Target, a DUF3168 domain-containing protein from Streptomyces: MSTQAFAAKAALRDMIKALPALAGYQVTWGYPMRNPERRWVFVGEVQWPDSQWVTNRSRDEVFEVSVIVNCQLSAGTAEEVESELQRMAAGIEDGMKAAPTLGIQSVVTSDFIPKKLSSFPSDQVYEGQFEAVVRVKARL

Starting binder, an antibody Fv: VH: QVQLQQSGAELVKPGASVKISCKASGYTSTSNGVNWVKQRPGKGLEWIGQIHPVLDYANYNGKFKGKATLTADKSSSTAYMQFSSLTSEDSAVYFCARPLYMFSYYFDYWGQGTTLTVSS VL: DIQMTQTTSSLSASLGDRVSISCRASQDVYDELNWYQQKPDGTVKLLIHYASNLASGVPSRFSGSGFGTDYSLTITNLEQEDIATYFCQQDFGLPLTFGAGTKLEIK

Modelled complex:
Amino acid sequence: MSTQAFAAKAALRDMIKALPALAGYQVTWGYPMRNPERRWVFVGEVQWPDSQWVTNRSRDEVFEVSVIVNCQLSAGTAEEVESELQRMAAGIEDGMKAAPTLGIQSVVTSDFIPKKLSSFPSDQVYEGQFEAVVRVKARL
Amino acid sequence: QVQLQQSGAELVKPGASVKISCKASGYTSTSNGVNWVKQRPGKGLEWIGQIHPVLDYANYNGKFKGKATLTADKSSSTAYMQFSSLTSEDSAVYFCARPLYMFSYYFDYWGQGTTLTVSS
Amino acid sequence: DIQMTQTTSSLSASLGDRVSISCRASQDVYDELNWYQQKPDGTVKLLIHYASNLASGVPSRFSGSGFGTDYSLTITNLEQEDIATYFCQQDFGLPLTFGAGTKLEIK
Repeated sequence: MSTQAFAAKAALRDMIKALPALAGYQVTWGYPMRNPERRWVFVGEVQWPDSQWVTNRSRDEVFEVSVIVNCQLSAGTAEEVESELQRMAAGIEDGMKAAPTLGIQSVVTSDFIPKKLSSFPSDQVYEGQFEAVVRVKARL
Repeated sequence: QVQLQQSGAELVKPGASVKISCKASGYTSTSNGVNWVKQRPGKGLEWIGQIHPVLDYANYNGKFKGKATLTADKSSSTAYMQFSSLTSEDSAVYFCARPLYMFSYYFDYWGQGTTLTVSS
Repeated sequence: DIQMTQTTSSLSASLGDRVSISCRASQDVYDELNWYQQKPDGTVKLLIHYASNLASGVPSRFSGSGFGTDYSLTITNLEQEDIATYFCQQDFGLPLTFGAGTKLEIK
């Protein structure tokens, strides 16, 4: 079975590294297991919300790659943390608009779909998280 | 057959500016990032920065920020690196390099190198 | 910045030998580690990307391995054309950084 999910995750990770909005951020494949920076992004879980075996010679595939953005600010407020997360997410969305195929030949299009913005105090910092998926349509 | 052709050797005086070009030919996409690498004799390789034509944005190694300026002309498939305020420490061979995939940071294609000599 | 260390600056070996070149990162690079060959004439070629993936057109006698901070490039059945300097490079973080290189010579 072939899938473009791994290529899409790699392209997303690499594109996000290049974005000016994400300067200084740790960008990883999967959850950062070791001493994550105060600002980090990872490309994570892949889901196939609807299995797409349309014909025996054409295999359209739709999948979603999770993108998680995290920010911690010392002596920050919820508003400050959420504003930073929104800025970072807008940067990722802009990158997706500039390169909707992710530079992958079989990818028809991709969409950035926000899912959740949350923030909370944690010890001596304010922490927030922005969750999104990138929905990818590929024609294998 | 992908080829990166760099402009020729430069001999310049301290304080001058120089602009080095890197032209892609063959089947290389003009959208893939262009990276620049410095090599001094007996020294390793140093990444100067990259420009992503699709994002219209350049990333710089902090050591070269303010020293190097990266630009690209998508219509001619040519990337440029301009140096200002040259010193003898800038004497080196400079490579352009490009990945096979649009956003990758490992470089399948390398230019031939451009020798820059800064001499009083 | 992530520092890349190749402690062996030069290495001598005989035709047909197996050699290994080590590269250590100052932090985990999560297999985002590449290897390049620079011939004496200055030309540079990608050998390995993502720690172990052989680049197109590279002979199978080249292989990469490693985990975390410690990576290796192995050349088996050493040939004359393998006279070169070998560099590791991480692409986990910006700025991209290279090892100082290991020069391979044939006795």

The site combines helical residues (Arg13, Asp14, Met15, Lys17, Ala18), a strand (Gln26 to Thr28) and loops carrying Leu19, Pro20, Arg34, Ala99, Leu102 and Gly103. The heavy chain covers the largely nonpolar part, while the light chain faces the strand and the basic side chains.

Binder residues carry the prefix H: (heavy) or L: (light) and are numbered sequentially along each chain. Unprefixed residues belong to the target. Each design is compared with the parent, the best design up to that point. All structures and binding changes are computed, and none is confirmed by measurement.

## Design 1: L:Asp91

Serine in place of L:Asp91 is predicted to be a gain. This CDR-L3 residue hydrogen-bonds to Lys17 through its backbone both before and after the mutation, so the contacts do not explain the improvement. The variant becomes the parent.

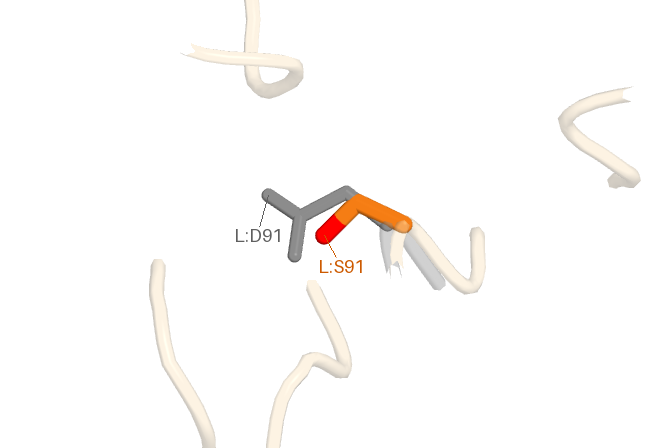
Serine in place of L:Asp91, with the old side chain gray, the new one orange, and no target residue (blue in these close-ups) near enough to draw. Throughout, dashed lines are the polar contacts of just the one model drawn; the description keeps to bonds found in a majority of the models.

## Design 2: L:Glu32

The variant with glutamine in place of L:Glu32 is predicted to associate far less readily than the parent. In CDR-L1, the glutamate forms salt bridges with Arg13 and Lys17, despite the like charge of nearby Asp14. The variant cannot be placed reliably on the target. Glutamine is similar in size but neutral, which suggests that the charge matters.

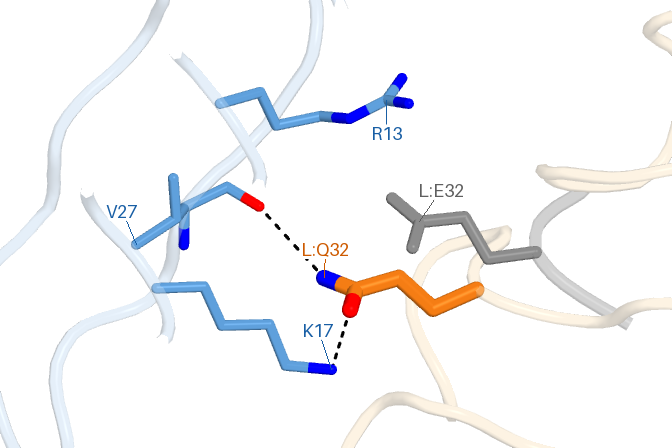
Glutamine in place of L:Glu32, with Arg13, Lys17 and Val27.

## Design 3: H:Tyr105

With lysine in place of H:Tyr105, the predicted strength of binding shrinks. The CDR-H3 tyrosine lies against Asp14 and Lys17 and hydrogen-bonds to the backbone of Asp14 and Ala18. Lysine keeps only the bond to Asp14. Losing the ring's packing, or bringing a positive charge near Lys17, may be the cost.

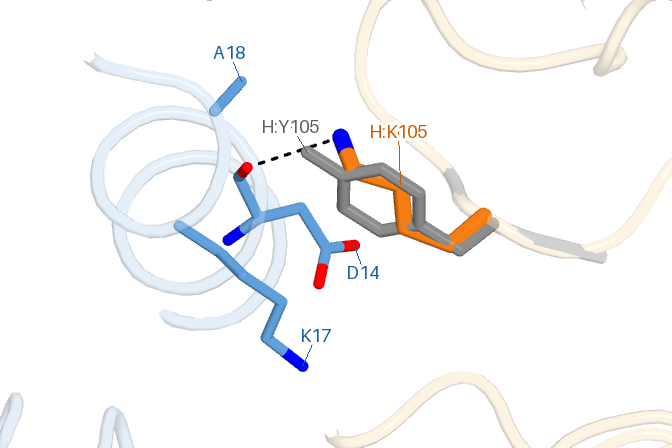
Lysine in place of H:Tyr105, with Asp14, Lys17 and Ala18.

## Design 4: L:Glu32

Tryptophan in place of L:Glu32 is expected to lower affinity sharply, and again no dependable binding arrangement emerges. A bulky, neutral ring cannot replace the salt bridges to Arg13 and Lys17. Since glutamine also fares badly, the missing charge is the likeliest shared cause.

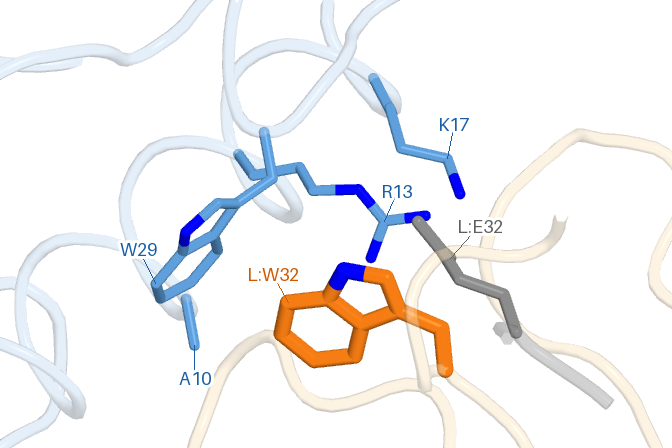
Tryptophan in place of L:Glu32, with Ala10, Arg13, Lys17 and Trp29.

## Design 5: H:Tyr105

In this binder, histidine in place of H:Tyr105 boosts predicted binding. Like lysine, it keeps the hydrogen bond to the Asp14 backbone and gives up the contacts with Lys17 and Ala18. Unlike lysine, it still rests against Asp14. A compact, mostly neutral ring seems to suit this spot, although the contacts do not show why it beats tyrosine. This variant, which also carries L:Ser91, becomes the parent.

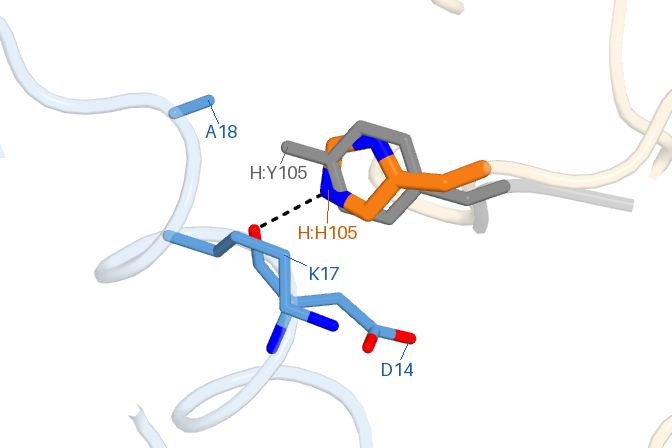
Histidine in place of H:Tyr105, with Asp14, Lys17 and Ala18.

## Design 6: H:His52

Glutamine in place of H:His52 comes out neutral for predicted binding. Either side chain reaches from CDR-H2 to touch Ala18, so this contact apparently needs no ring. The parent keeps histidine.

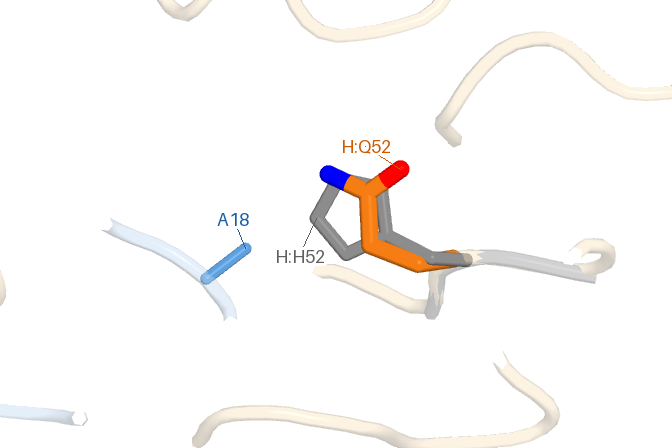
Glutamine in place of H:His52, with Ala18.

## Design 7: H:Phe103

The variant with leucine in place of H:Phe103 is modelled as binding much less readily than the parent. The CDR-H3 phenylalanine nestles against Asp14, Met15, Ala99 and Leu102, and with leucine the position of the Fv becomes uncertain. Leucine is also hydrophobic, but probably lacks the reach and flat face to fill this patch.

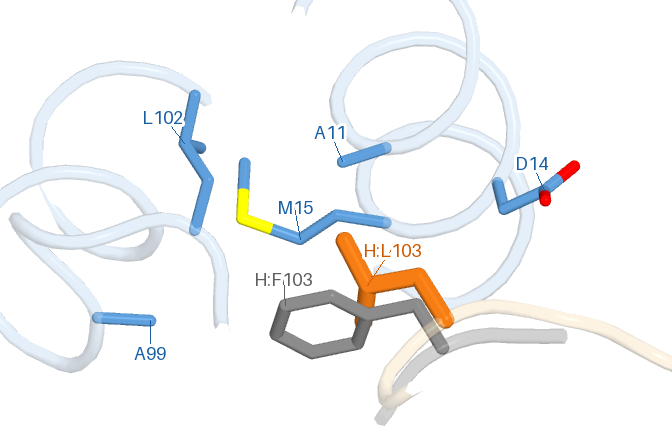
Leucine in place of H:Phe103, overlaid on the parent's pose, with Ala11, Asp14, Met15, Ala99 and Leu102.

## Design 8: H:Asp56

With glycine in place of H:Asp56, the computed strength of binding holds. Neither residue makes lasting contact with the target from this CDR-H2 position. Elsewhere, L:Phe67 comes to lie against Arg34, without evident benefit. The mutation is not kept.

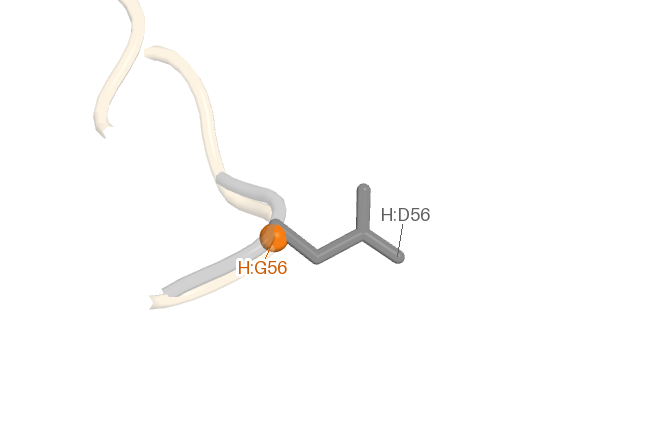
Glycine in place of H:Asp56, with no target residue near enough to draw.

## Design 9: H:Tyr57

Phenylalanine in place of H:Tyr57 is expected to leave affinity intact. The CDR-H2 ring stays on Pro20 and now also touches Leu19, and the L:Phe67 contact with Arg34 reappears. The hydroxyl seems dispensable against these nonpolar residues. The parent is unchanged.

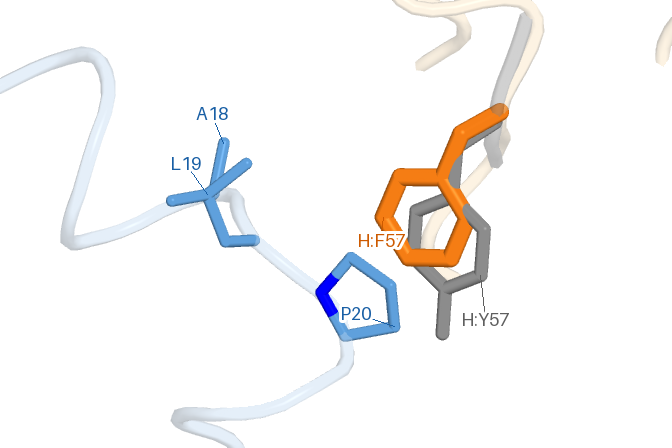
Phenylalanine in place of H:Tyr57, with Ala18, Leu19 and Pro20.

## Design 10: H:Leu55

Here, glutamine in place of H:Leu55 barely alters predicted binding. The CDR-H2 leucine sits on Leu19, whereas glutamine meets Met15, Gly95 and Ala98 and hydrogen-bonds to the Gly95 backbone. H:Tyr57 picks up Ala18 and Leu19, and L:Phe67 meets Arg34, but H:His52 leaves Ala18 and L:Glu32 loses its bridge to Arg13. These exchanges may cancel out, and leucine stays.

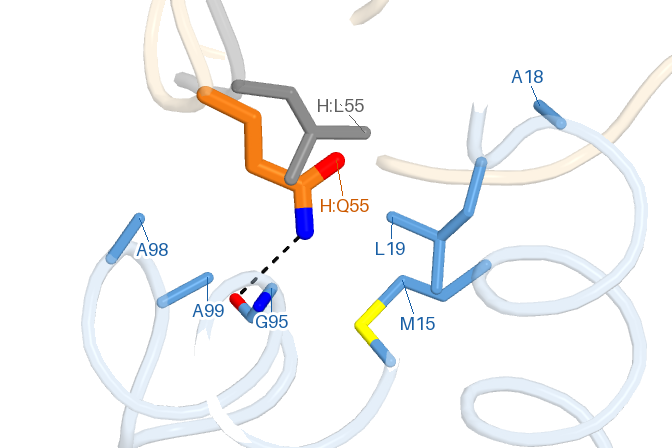
Glutamine in place of H:Leu55, with Met15, Ala18, Leu19, Gly95, Ala98 and Ala99.

## Design 11: L:Leu94

Serine in place of L:Leu94 is a predicted loss. The CDR-L3 leucine only grazes Lys17, and serine makes no consistent contact. The bridge from L:Glu32 to Arg13 disappears while L:Phe67 meets Arg34, but both also happen in design 10 at no net cost. Leucine may instead help to shape the loop.

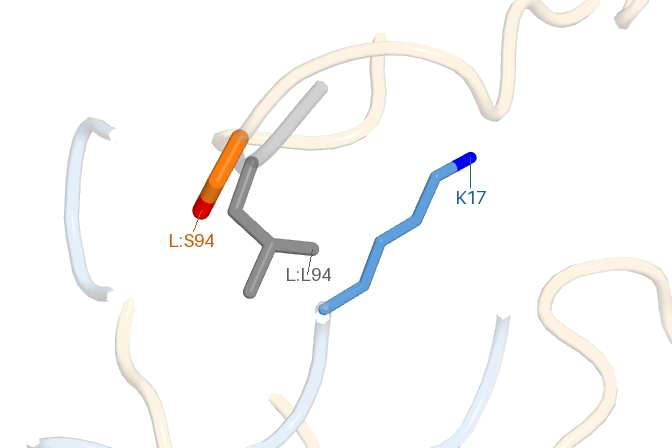
Serine in place of L:Leu94, with Lys17.

## Design 12: H:Asn59

The variant with aspartate in place of H:Asn59 is predicted to associate far less readily than the parent. The CDR-H2 asparagine hydrogen-bonds to the Ala18 backbone, which aspartate hardly reaches. The amide probably donates to a backbone carbonyl, something a charged carboxylate cannot do. New contacts of H:His105 with Lys17 and L:Phe67 with Arg34 do not compensate.

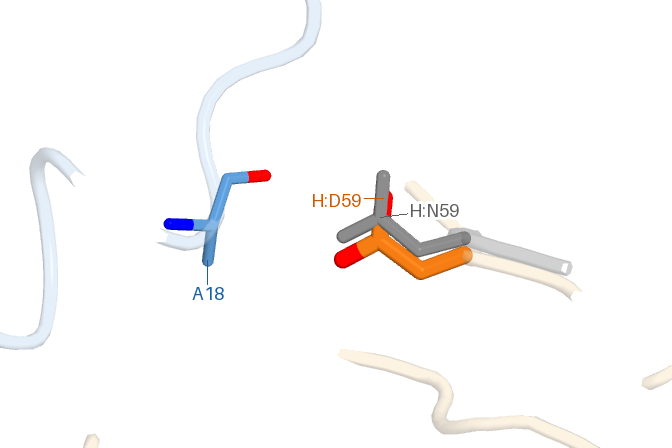
Aspartate in place of H:Asn59, with Ala18.

## Design 13: H:Met102

With histidine in place of H:Met102, modelled binding weakens. Both residues lie against Gly103 from CDR-H3, and the variant adds contacts of H:Leu55 with Met15 and L:Phe67 with Arg34. The contacts therefore do not account for the loss, though flexible, nonpolar methionine may fit this surface better than a rigid, polar ring.

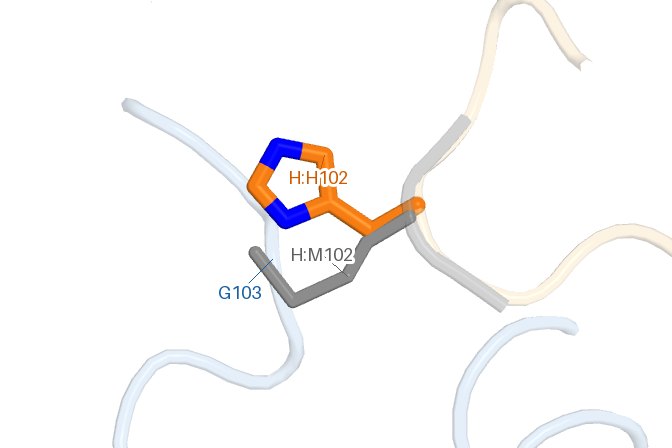
Histidine in place of H:Met102, with Gly103.

## Design 14: L:Ser91

Aspartate in place of L:Ser91 is expected to leave affinity about the same. This reversal of design 1 keeps the backbone bond to Lys17. Arg13 loses its salt bridge with L:Glu32 and its hydrogen bond and packing with L:Tyr50, while L:Phe67 meets Arg34. Serine stays, but its advantage looks uncertain now that H:His105 is present.

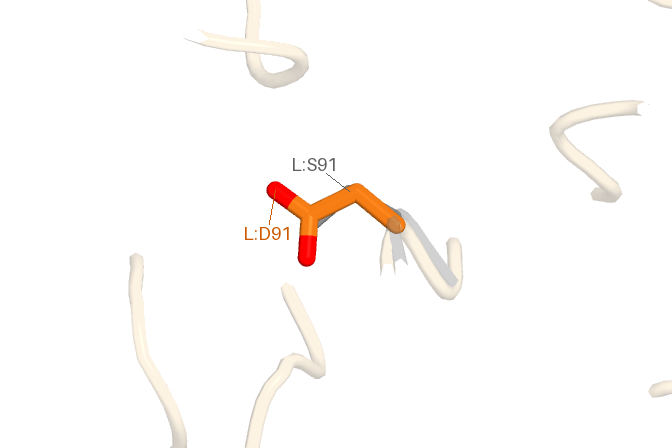
Aspartate in place of L:Ser91, with no target residue near enough to draw.

## Design 15: L:Asp28

In this binder, valine in place of L:Asp28 makes little difference to predicted binding. The CDR-L1 aspartate lies against Arg34 and forms a salt bridge with it, while valine has no regular partner. L:Tyr30 shifts its hydrogen bond from the backbone of Arg34 to that of Met33, and L:Glu32 adds packing on Arg13. The Arg34 bridge thus appears expendable, though the parent retains it.

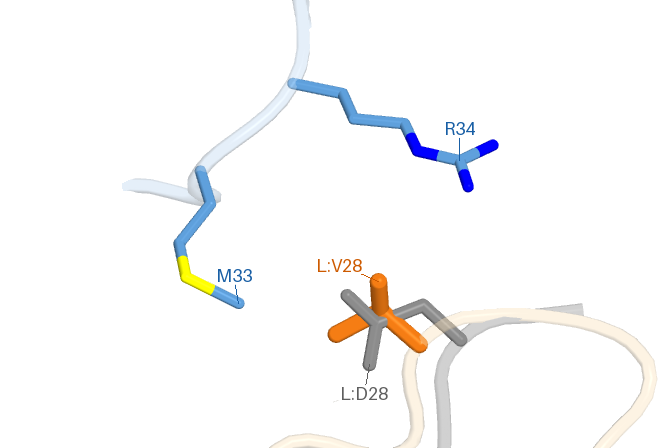
Valine in place of L:Asp28, with Met33 and Arg34.

## Design 16: L:Leu94

Valine in place of L:Leu94 registers as a loss in predicted binding. It brushes Lys17 just as leucine does. As with serine, the bridge from L:Glu32 to Arg13 goes and L:Phe67 meets Arg34, and here H:His105 also touches Lys17. Both shorter side chains fall behind, which hints at a supporting role for leucine's length that the direct contacts do not reveal.

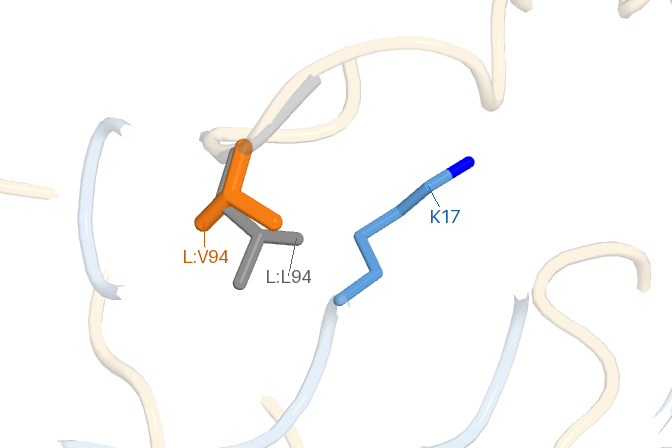
Valine in place of L:Leu94, with Lys17.

## The resulting binder

The best overall is design 5, with serine in place of L:Asp91 and histidine in place of H:Tyr105. It is predicted to bind far better than the starting Fv, and its interface is modelled with confidence.

Its sequence: VH: QVQLQQSGAELVKPGASVKISCKASGYTSTSNGVNWVKQRPGKGLEWIGQIHPVLDYANYNGKFKGKATLTADKSSSTAYMQFSSLTSEDSAVYFCARPLYMFSHYFDYWGQGTTLTVSS VL: DIQMTQTTSSLSASLGDRVSISCRASQDVYDELNWYQQKPDGTVKLLIHYASNLASGVPSRFSGSGFGTDYSLTITNLEQEDIATYFCQQSFGLPLTFGAGTKLEIK

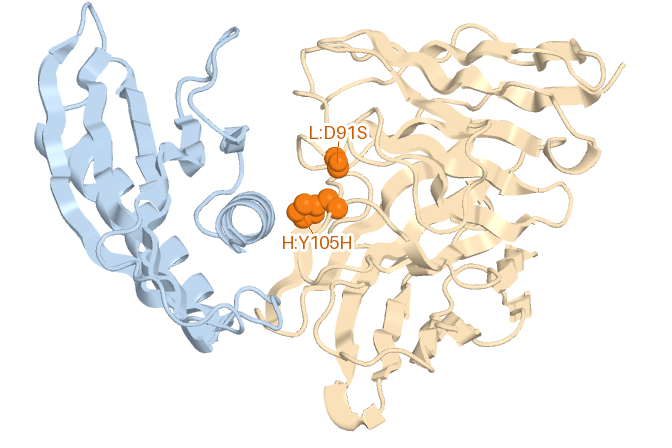
The final complex, with the target pale blue, the binder pale orange and the side chains that differ from the start as orange spheres.

## What the target wants

The predictions most strongly favor a negative charge at L:32 facing Arg13 and Lys17, a large aromatic ring at H:103 against Met15, Ala99 and Leu102, and an amide at H:59 bonding to the Ala18 backbone. They also prefer histidine at H:105 beside Asp14, methionine at H:102 and leucine at L:94. Serine at L:91 is a less certain preference, since that position binds through its backbone.

H:52, H:55, H:56, H:57 and L:28 each tolerate the replacement tried, with no predicted gain. The changes the predictions disfavor are neutralizing L:32, leucine at H:103, aspartate at H:59, lysine at H:105, histidine at H:102 and shortening L:94.